The target is 16S rRNA aminocarboxypropyltransferase from the TACK group.

Target sequence: MQEPQDEINLYVYMAGECDPRRCTASKLVKFGLVKPIYKVKELPRKCIILNPMAVEVLSAKDREIAIARGIIAIDCSWKTAQDFFSKVRLRGIHRRLPKLIAVNPINFGNPHILSTAEALAASLYILGFTSQAQKIMSIFKWGPHFFEINKNVLEVSH

Starting minibinder sequence: MSKEERLVAEIMKYPNQNAPLYDRLDDAEERLRHPDKISKAQIKRDKKEAARLEKEIEKIWAKMRKVVKKYFGQ

This is the structural model for those sequences.
Amino acid sequence: MQEPQDEINLYVYMAGECDPRRCTASKLVKFGLVKPIYKVKELPRKCIILNPMAVEVLSAKDREIAIARGIIAIDCSWKTAQDFFSKVRLRGIHRRLPKLIAVNPINFGNPHILSTAEALAASLYILGFTSQAQKIMSIFKWGPHFFEINKNVLEVSH
Amino acid sequence: MSKEERLVAEIMKYPNQNAPLYDRLDDAEERLRHPDKISKAQIKRDKKEAARLEKEIEKIWAKMRKVVKKYFGQ
């Protein structure tokens, strides 16, 4: 068993579909808060993979896997995500998030479609890495409000 | 309609209200990051506008928080 960690590894597959100037993943990369991956074959194996089509919801039981391997988010449009996961078999532990409310100012007309930063922050919070969740959201002025708005869901999922 | 669905419908309007305010705040702050490229008068105007926008944005967040508290008892 590893010693408790303050932070876990965060990887983002950069599918190249969003405007880098408005993309939360790009800002996280700029601030050194996530590791960008540009080729599917370079994605680390056995990580937790955030997948909206996954059967199982992320929970605290996934903490040890996250410590050992980290979390992968796929930075692509919501319309593209279904196609991506239907065509690309990523090796790892696929999990979806509980239904959460996005607060970023660039929403997609559906408040349950999270930005990459929100998805990672929620994952970290659920897994018990709340300091890291707060750290990655601190670079967005709207970021801390995500935790406040979703408090009940995030605390229950903890 | 579920409680969650009613809450979502009620609060969705607040991010929409905040979005253009954040755009304007980002523009002012970007200019302020390059003060050598703008006049001293513009610096003063942008600082004043940023402060005003932050207050307006916080008022909208306060309204959103009241809606969430009403439905979840927080």
């Amino acid at each position: 068993m590893q010693e408790p960690q303050d932070e876990i590894n965060l990887y983002v597959y950069m599918a190249g579909e969003c405007d880098p100037r408005r993309c939360t993943a790009s800002k996280l990369v700029k601030f050194g808060l996530v590791k960008p991956i540009y080729k599917v074959k370079e994605l680390p194996r056995k990580c937790i993979i955030l997948n909206p089509m996954a059967v199982e919801v992320l929970s605290a039981k996934d903490r040890e896997i996250a410590i050992a391997r980290g979390i992968i988010a796929i930075d692509c449009s919501w319309k593209t995500a279904q196609d991506f996961f239907s065509k690309v078999r990523l090796r790892g532990i696929h999990r979806r998030l509980p239904k959460l409310i996005a607060v970023n100012p660039i929403n997609f007309g559906n408040p349950h479609i999270l930005s990459t930063a929100e998805a990672l922050a929620a994952s970290l919070y659920i897994l018990g890495f709340t300091s890291q969740a707060q750290k990655i959201m601190s670079i967005f002025k709207w970021g801390p409000h995500f935790f406040e708005i979703n408090k009940n869901v995030l605390e229950v999922s903890h | 309609m579920s409680k969650e669905e009613r809450l979502v419908a009620e609060i969705m309007k607040y991010p929409n209200q905040n979005a253009p305010l954040y755009d304007r705040l980002d523009d002012a702050e970007e200019r302020l990051r390059h003060p050598d490229k703008i006049s001293k008068a513009q610096i003063k105007r942008d600082k004043k506008e940023a402060a005003r926008l932050e207050k307006e944005i916080e008022k909208i967040w306060a309204k959103m928080r009241k809606v969430v508290k009403k439905y979840f008892g927080q």

All structures and outcomes below are computed rather than measured, so real binding may differ.

Problem: L25F/E58F puts phenylalanines in the binder's helix 1 and helix 2, respectively. The starting design, our incumbent, cannot be placed reliably on the target, so its contacts are unknown. Would you keep this variant or drop it?

Solution: Drop it; predicted binding suffers. The variant cannot be placed either, and the effects of its mutations cannot be separated.

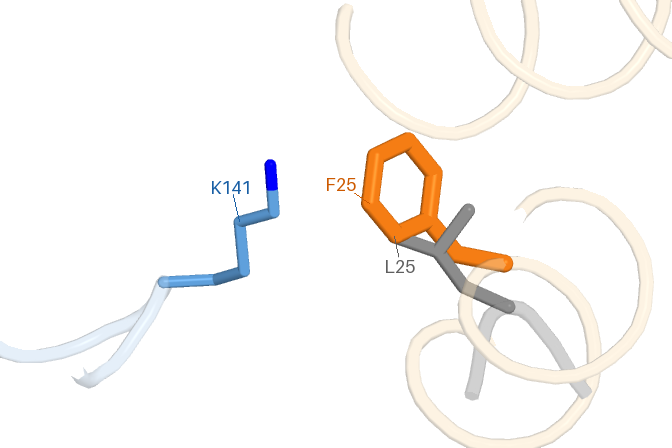
L25F is shown with target K141, with the old side chain in gray, the new one in orange and the target in blue. Only one of the repeated predictions is pictured each time, with dashes for its possible hydrogen bonds; only those that persist from model to model count as bonds in the text.

Problem: A19F replaces a small alanine in helix 1 with an aromatic residue. Does this tend to improve or spoil predicted binding?

Solution: It seems to do neither, and the incumbent stays. Binder F19 rests against target P105, so a ring appears to fit here without bringing a net benefit.

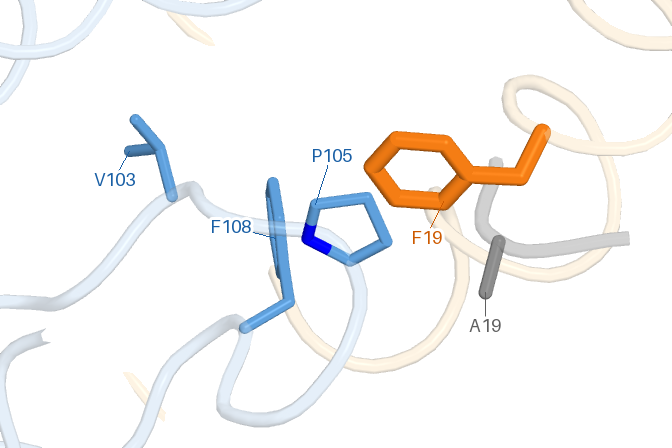
A19F is shown with target V103, P105 and F108.

Problem: Y22M exchanges a helix 1 tyrosine for flexible methionine. Is the binder expected to bind more or less avidly?

Solution: Less avidly, the prediction suggests. The tyrosine's ring or hydroxyl may supply something methionine lacks, but there is no dependable bound structure to show what.

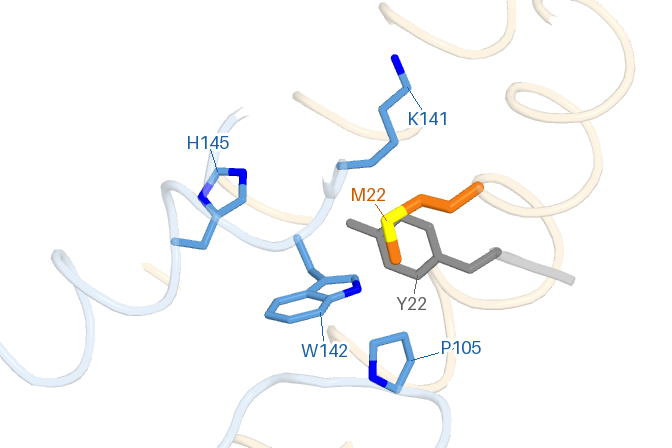
Y22M is shown with target P105, K141, W142 and H145.

Problem: L7A/E58I shortens a leucine in helix 1 and makes an acidic position in helix 2 hydrophobic. Is this variant a stronger predicted binder than the incumbent?

Solution: No, it is predicted to be weaker. Its position on the target is uncertain, and either mutation could be responsible.

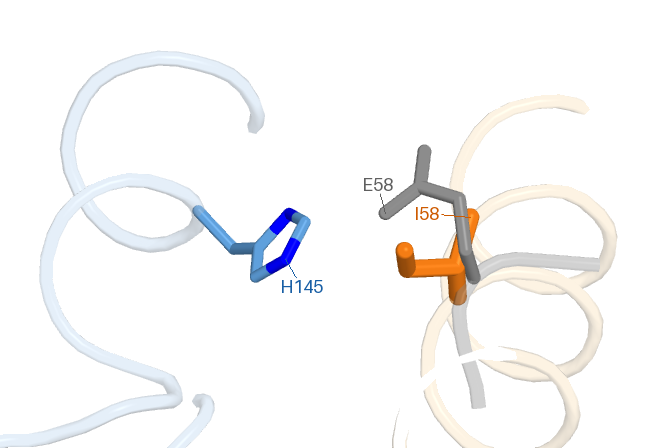
E58I is shown with target H145.

Problem: A19S adds a hydroxyl to the helix 1 alanine. If it is made, does modelled binding suffer?

Solution: No, modelled binding holds steady, and the incumbent stays. The serine's contacts are unresolved, but together with A19F this suggests a tolerant position.

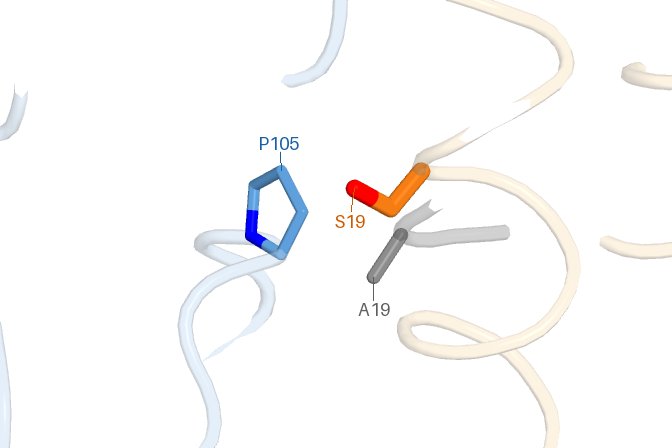
A19S is shown with target P105.

Problem: F72L swaps an aromatic side chain for an aliphatic one at the end of helix 2. Is the variant predicted to bind more tightly or more loosely than the incumbent?

Solution: Neither; it is predicted to bind about as well and is not carried forward. Binder L72 makes no lasting contact with the target.

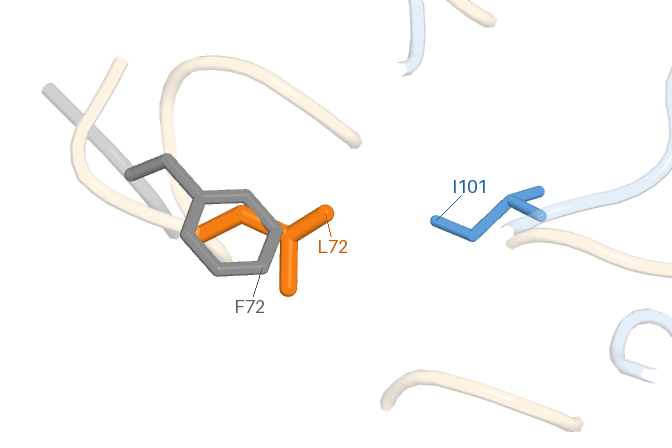
F72L is shown with target I101, with the old binder overlaid on the new pose.

Problem: M12Y/W61Q adds a ring in helix 1 and replaces a helix 2 tryptophan with polar glutamine. Would you keep it or drop it?

Solution: Drop it; computed binding suffers. Losing the tryptophan's broad surface is a plausible cause, but no contacts can be assigned and M12Y may contribute.

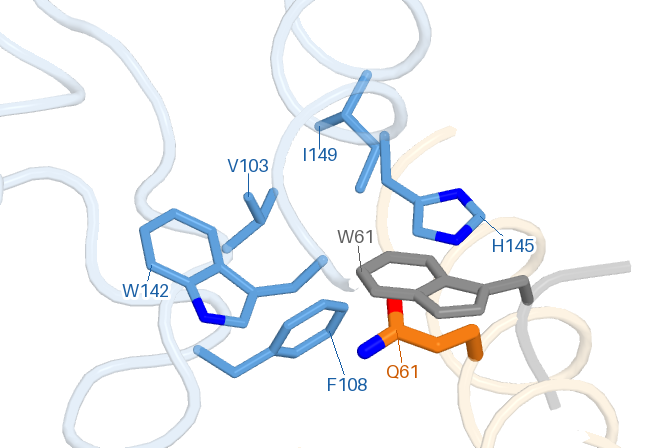
W61Q is shown with target V103, F108, W142, H145 and I149.

Problem: E29K/R65M reverses a charge in helix 1 and removes a positive charge in helix 2. Does the pair tend to improve or spoil predicted binding?

Solution: It tends to spoil predicted binding. The charges may match the target less well, though without a trustworthy pose or separate mutations the cause stays open.

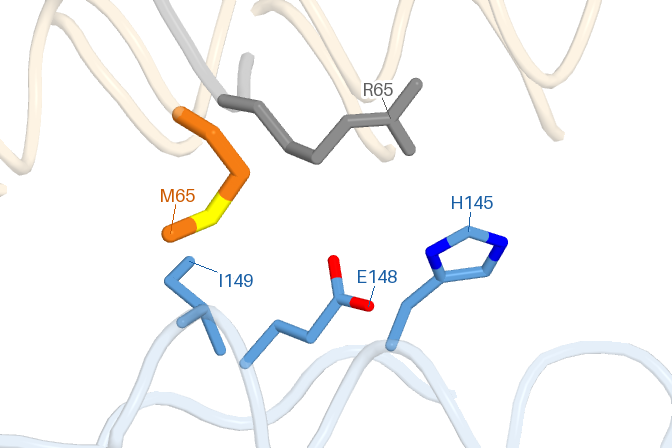
R65M is shown with target H145, E148 and I149.

Problem: W61T puts a small, branched threonine in place of the helix 2 tryptophan. Is binding expected to be more or less avid?

Solution: Less avid, according to the prediction. The pose remains uncertain, but this lone mutation suggests that binder W61 matters, perhaps for its large packing surface.

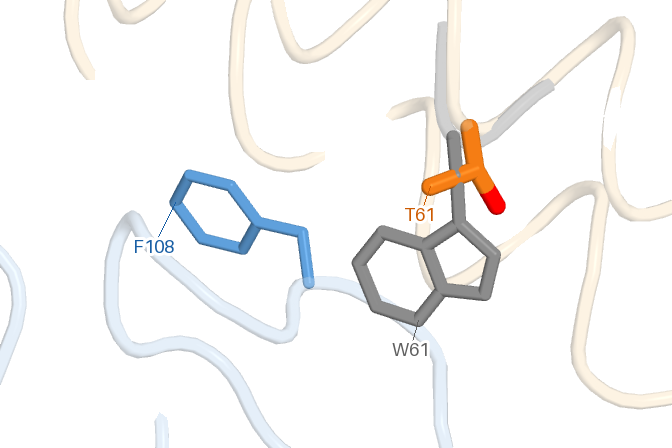
W61T is shown with target F108, with the old binder overlaid on the new pose.

Problem: D23M replaces a short, charged aspartate in helix 1 with methionine. Is this variant a stronger predicted binder than the incumbent?

Solution: Yes, it is predicted to be stronger and becomes the incumbent. The binder now has a defined pose, with its M23 lying against target R22 and P105. A long nonpolar side chain probably suits the proline ring and the arginine's hydrocarbon stem better than aspartate does.

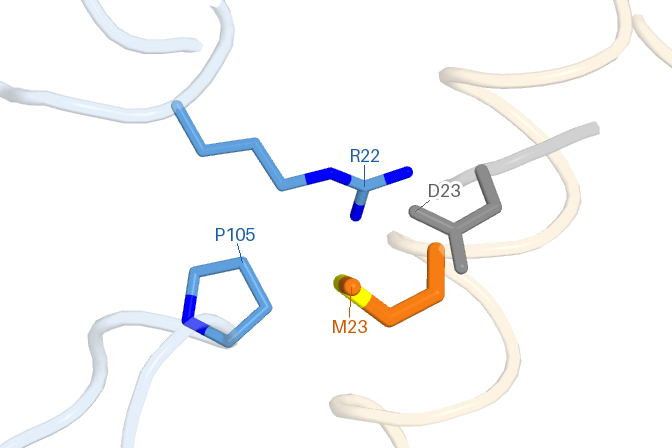
D23M is shown with target R22 and P105.

Problem: R65H alters a helix 2 arginine that touches target E148 and forms a salt bridge with it. Does modelled binding suffer?

Solution: No, modelled binding holds steady, and the incumbent keeps R65. Binder H65 touches target H145 and E148 and hydrogen-bonds to that histidine, while binder D26 gains a salt bridge to target R21. These contacts may offset the lost bridge.

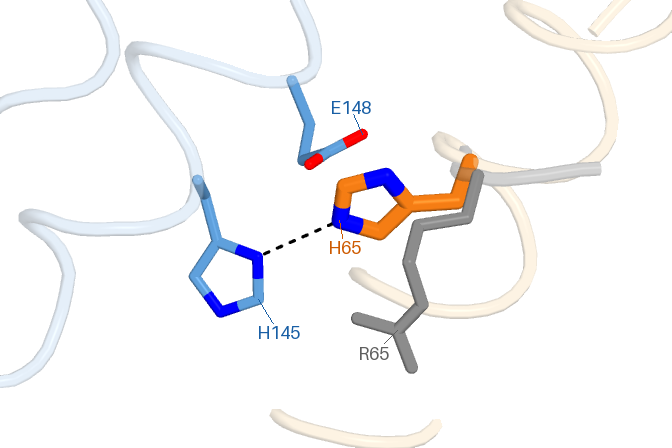
R65H is shown with target H145 and E148.

Problem: E58L puts leucine in place of a helix 2 glutamate that only grazes target H145. Is the variant predicted to bind more tightly or more loosely?

Solution: More loosely, in the prediction, and the pose becomes uncertain. So light a contact hardly explains the loss. Still, the earlier variants containing E58F and E58I also lose, which suggests that hydrophobic residues suit this position poorly.

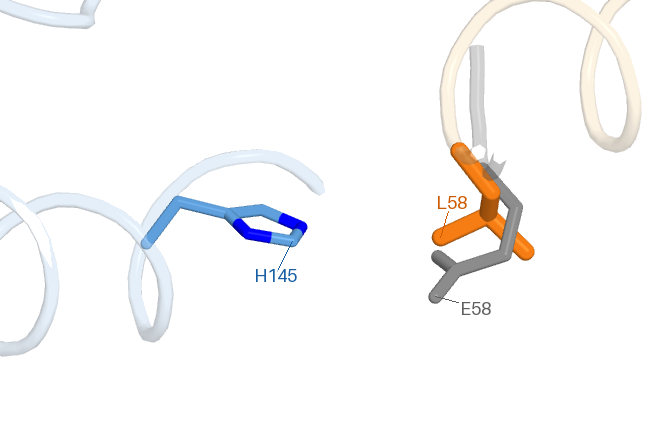
E58L is shown with target H145.

Problem: I11M/Y22V changes helix 1, where binder I11 meets target I149 and binder Y22 lies against target P105 and W142. Would you keep it or drop it?

Solution: Drop it; predicted binding suffers, and the binder no longer settles in a clear position. Valine probably cannot cover the surface that tyrosine does, in line with the Y22M result, although I11M may share the blame.

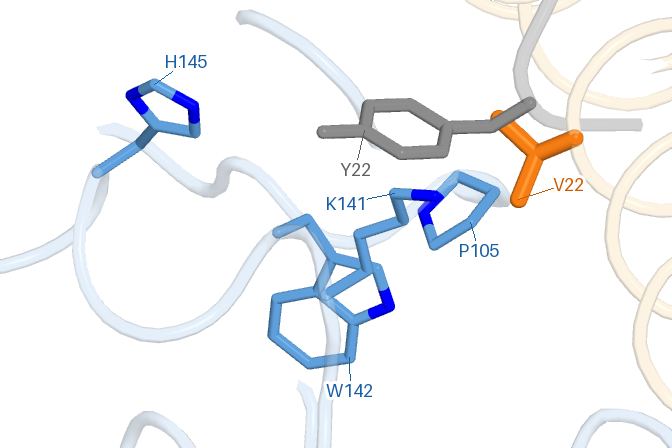
Y22V is shown with target P105, K141, W142 and H145.

Problem: W61Q now comes alone. The helix 2 tryptophan sits against target V103 and H145 and hydrogen-bonds to the latter. Does the mutation tend to improve or spoil predicted binding?

Solution: It spoils predicted binding badly, leaving no reliable pose. Glutamine can also form hydrogen bonds, so the missing ingredient is probably the large, flat ring system, as with W61T.

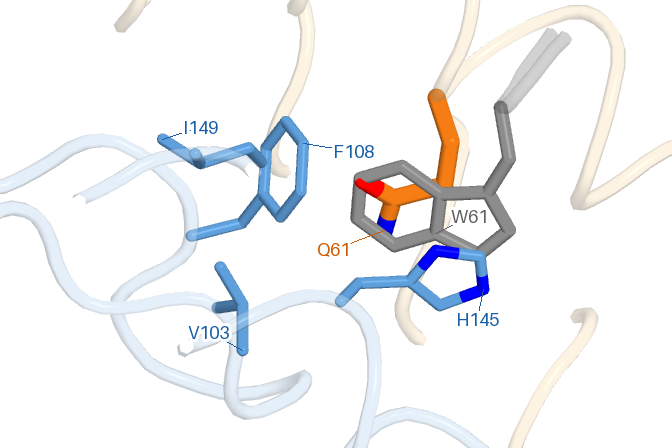
W61Q is shown with target V103, F108, H145 and I149.

Problem: L7Y replaces a helix 1 leucine that has no consistent contact with the target. Is the binder expected to bind more or less avidly?

Solution: Far more avidly, by prediction, so L7Y joins D23M in the incumbent. Binder Y7 packs against target I101 and hydrogen-bonds to the backbone of target I149. Tyrosine's longer reach and hydroxyl likely make this possible. Elsewhere, binder D26 gains a salt bridge to target R21, and binder M12 loses contact with target I101.

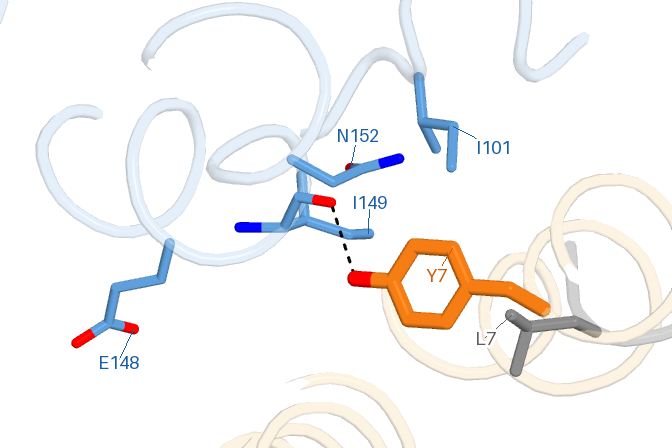
L7Y is shown with target I101, E148, I149 and N152.

Problem: M64A/F72W changes helix 2, where binder M64 touches target I149 and binder F72 touches target N152. Is this variant a stronger predicted binder than the incumbent?

Solution: Yes, it is predicted to be stronger, and both mutations are carried forward. Binder A64 only brushes target I149, while binder W72 keeps the contact with target N152. Target I149 now meets binder W61 and V68 and loses binder P15, and binder Y22 gains contact with target K141. The smaller alanine may let its neighbours close in, or tryptophan may offer more surface; neither mutation can be credited alone.

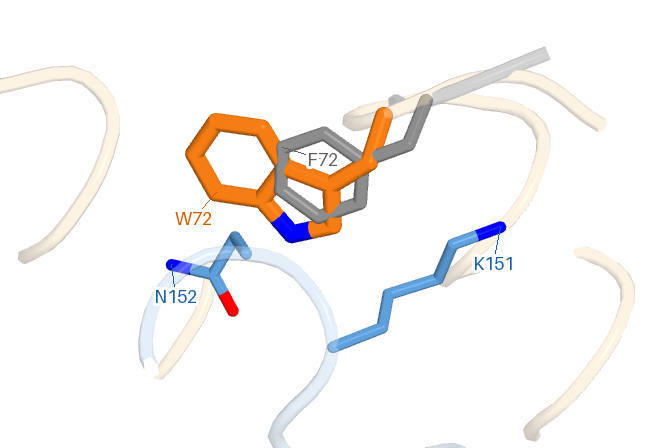
F72W is shown with target K151 and N152.

Problem: M12E/W61R puts a charge in each helix. Binder M12 touches target P111, while binder W61 lies against target V103, H145 and I149 and hydrogen-bonds to the histidine. Is the variant predicted to bind more tightly or more loosely?

Solution: Far more loosely, the prediction says. The pose shifts, binder E12 finds no stable partner, and binder D26 loses its salt bridge to target R21. Binder R61 touches target H145 and forms a salt bridge with target E148, apparently too little to replace the tryptophan's packing. That fits the other W61 variants, though M12E may add to the loss.

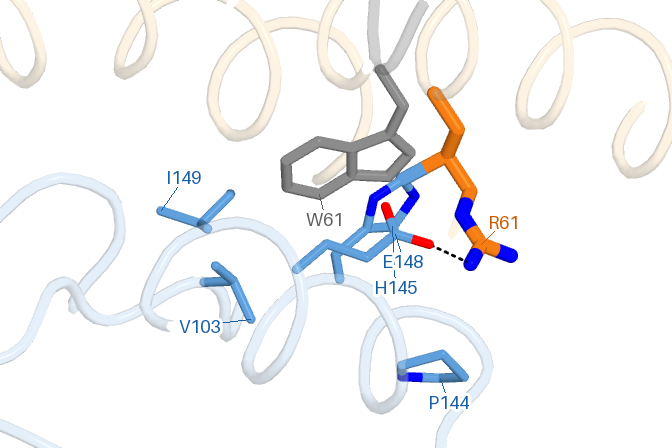
W61R is shown with target V103, P144, H145, E148 and I149.

The best variant overall is L7Y/D23M/M64A/F72W, which has a confidently modelled interface and is predicted to bind far better than the start.

Final sequence: MSKEERYVAEIMKYPNQNAPLYMRLDDAEERLRHPDKISKAQIKRDKKEAARLEKEIEKIWAKARKVVKKYWGQ

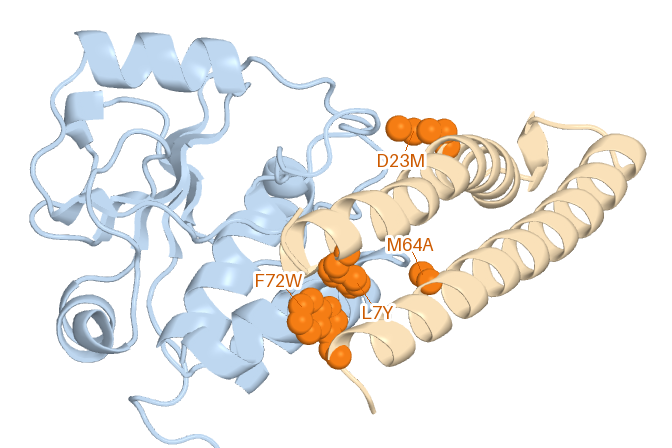
The final complex is shown with the target in pale blue, the binder in pale orange and the side chains that differ from the start as orange spheres.

The predictions favor a binder that covers the target's nonpolar surfaces with large side chains, some of which also form hydrogen bonds. The clearest cases are tryptophan at binder position 61, against target V103, H145 and I149, and tyrosine at 7, reaching target I101 and the backbone of target I149. Around target P105, they favor tyrosine at binder position 22 and methionine over aspartate at 23. Alanine at 64 and tryptophan at 72 are favored as a pair.

Acidic residues complement the target's basic loops in the final model: binder D26 and D27 pair with target R21, and binder E29 and E54 with target K141, although no variant tests any of these alone. Binder position 19 accepts alanine, serine or phenylalanine in the starting design, and 65 accepts arginine or histidine alongside D23M.

The predictions argue most strongly against giving up binder W61 for a smaller polar or charged residue. They also disfavor removing the ring of binder Y22 and making binder E58 hydrophobic, even though that glutamate has little direct contact with the target.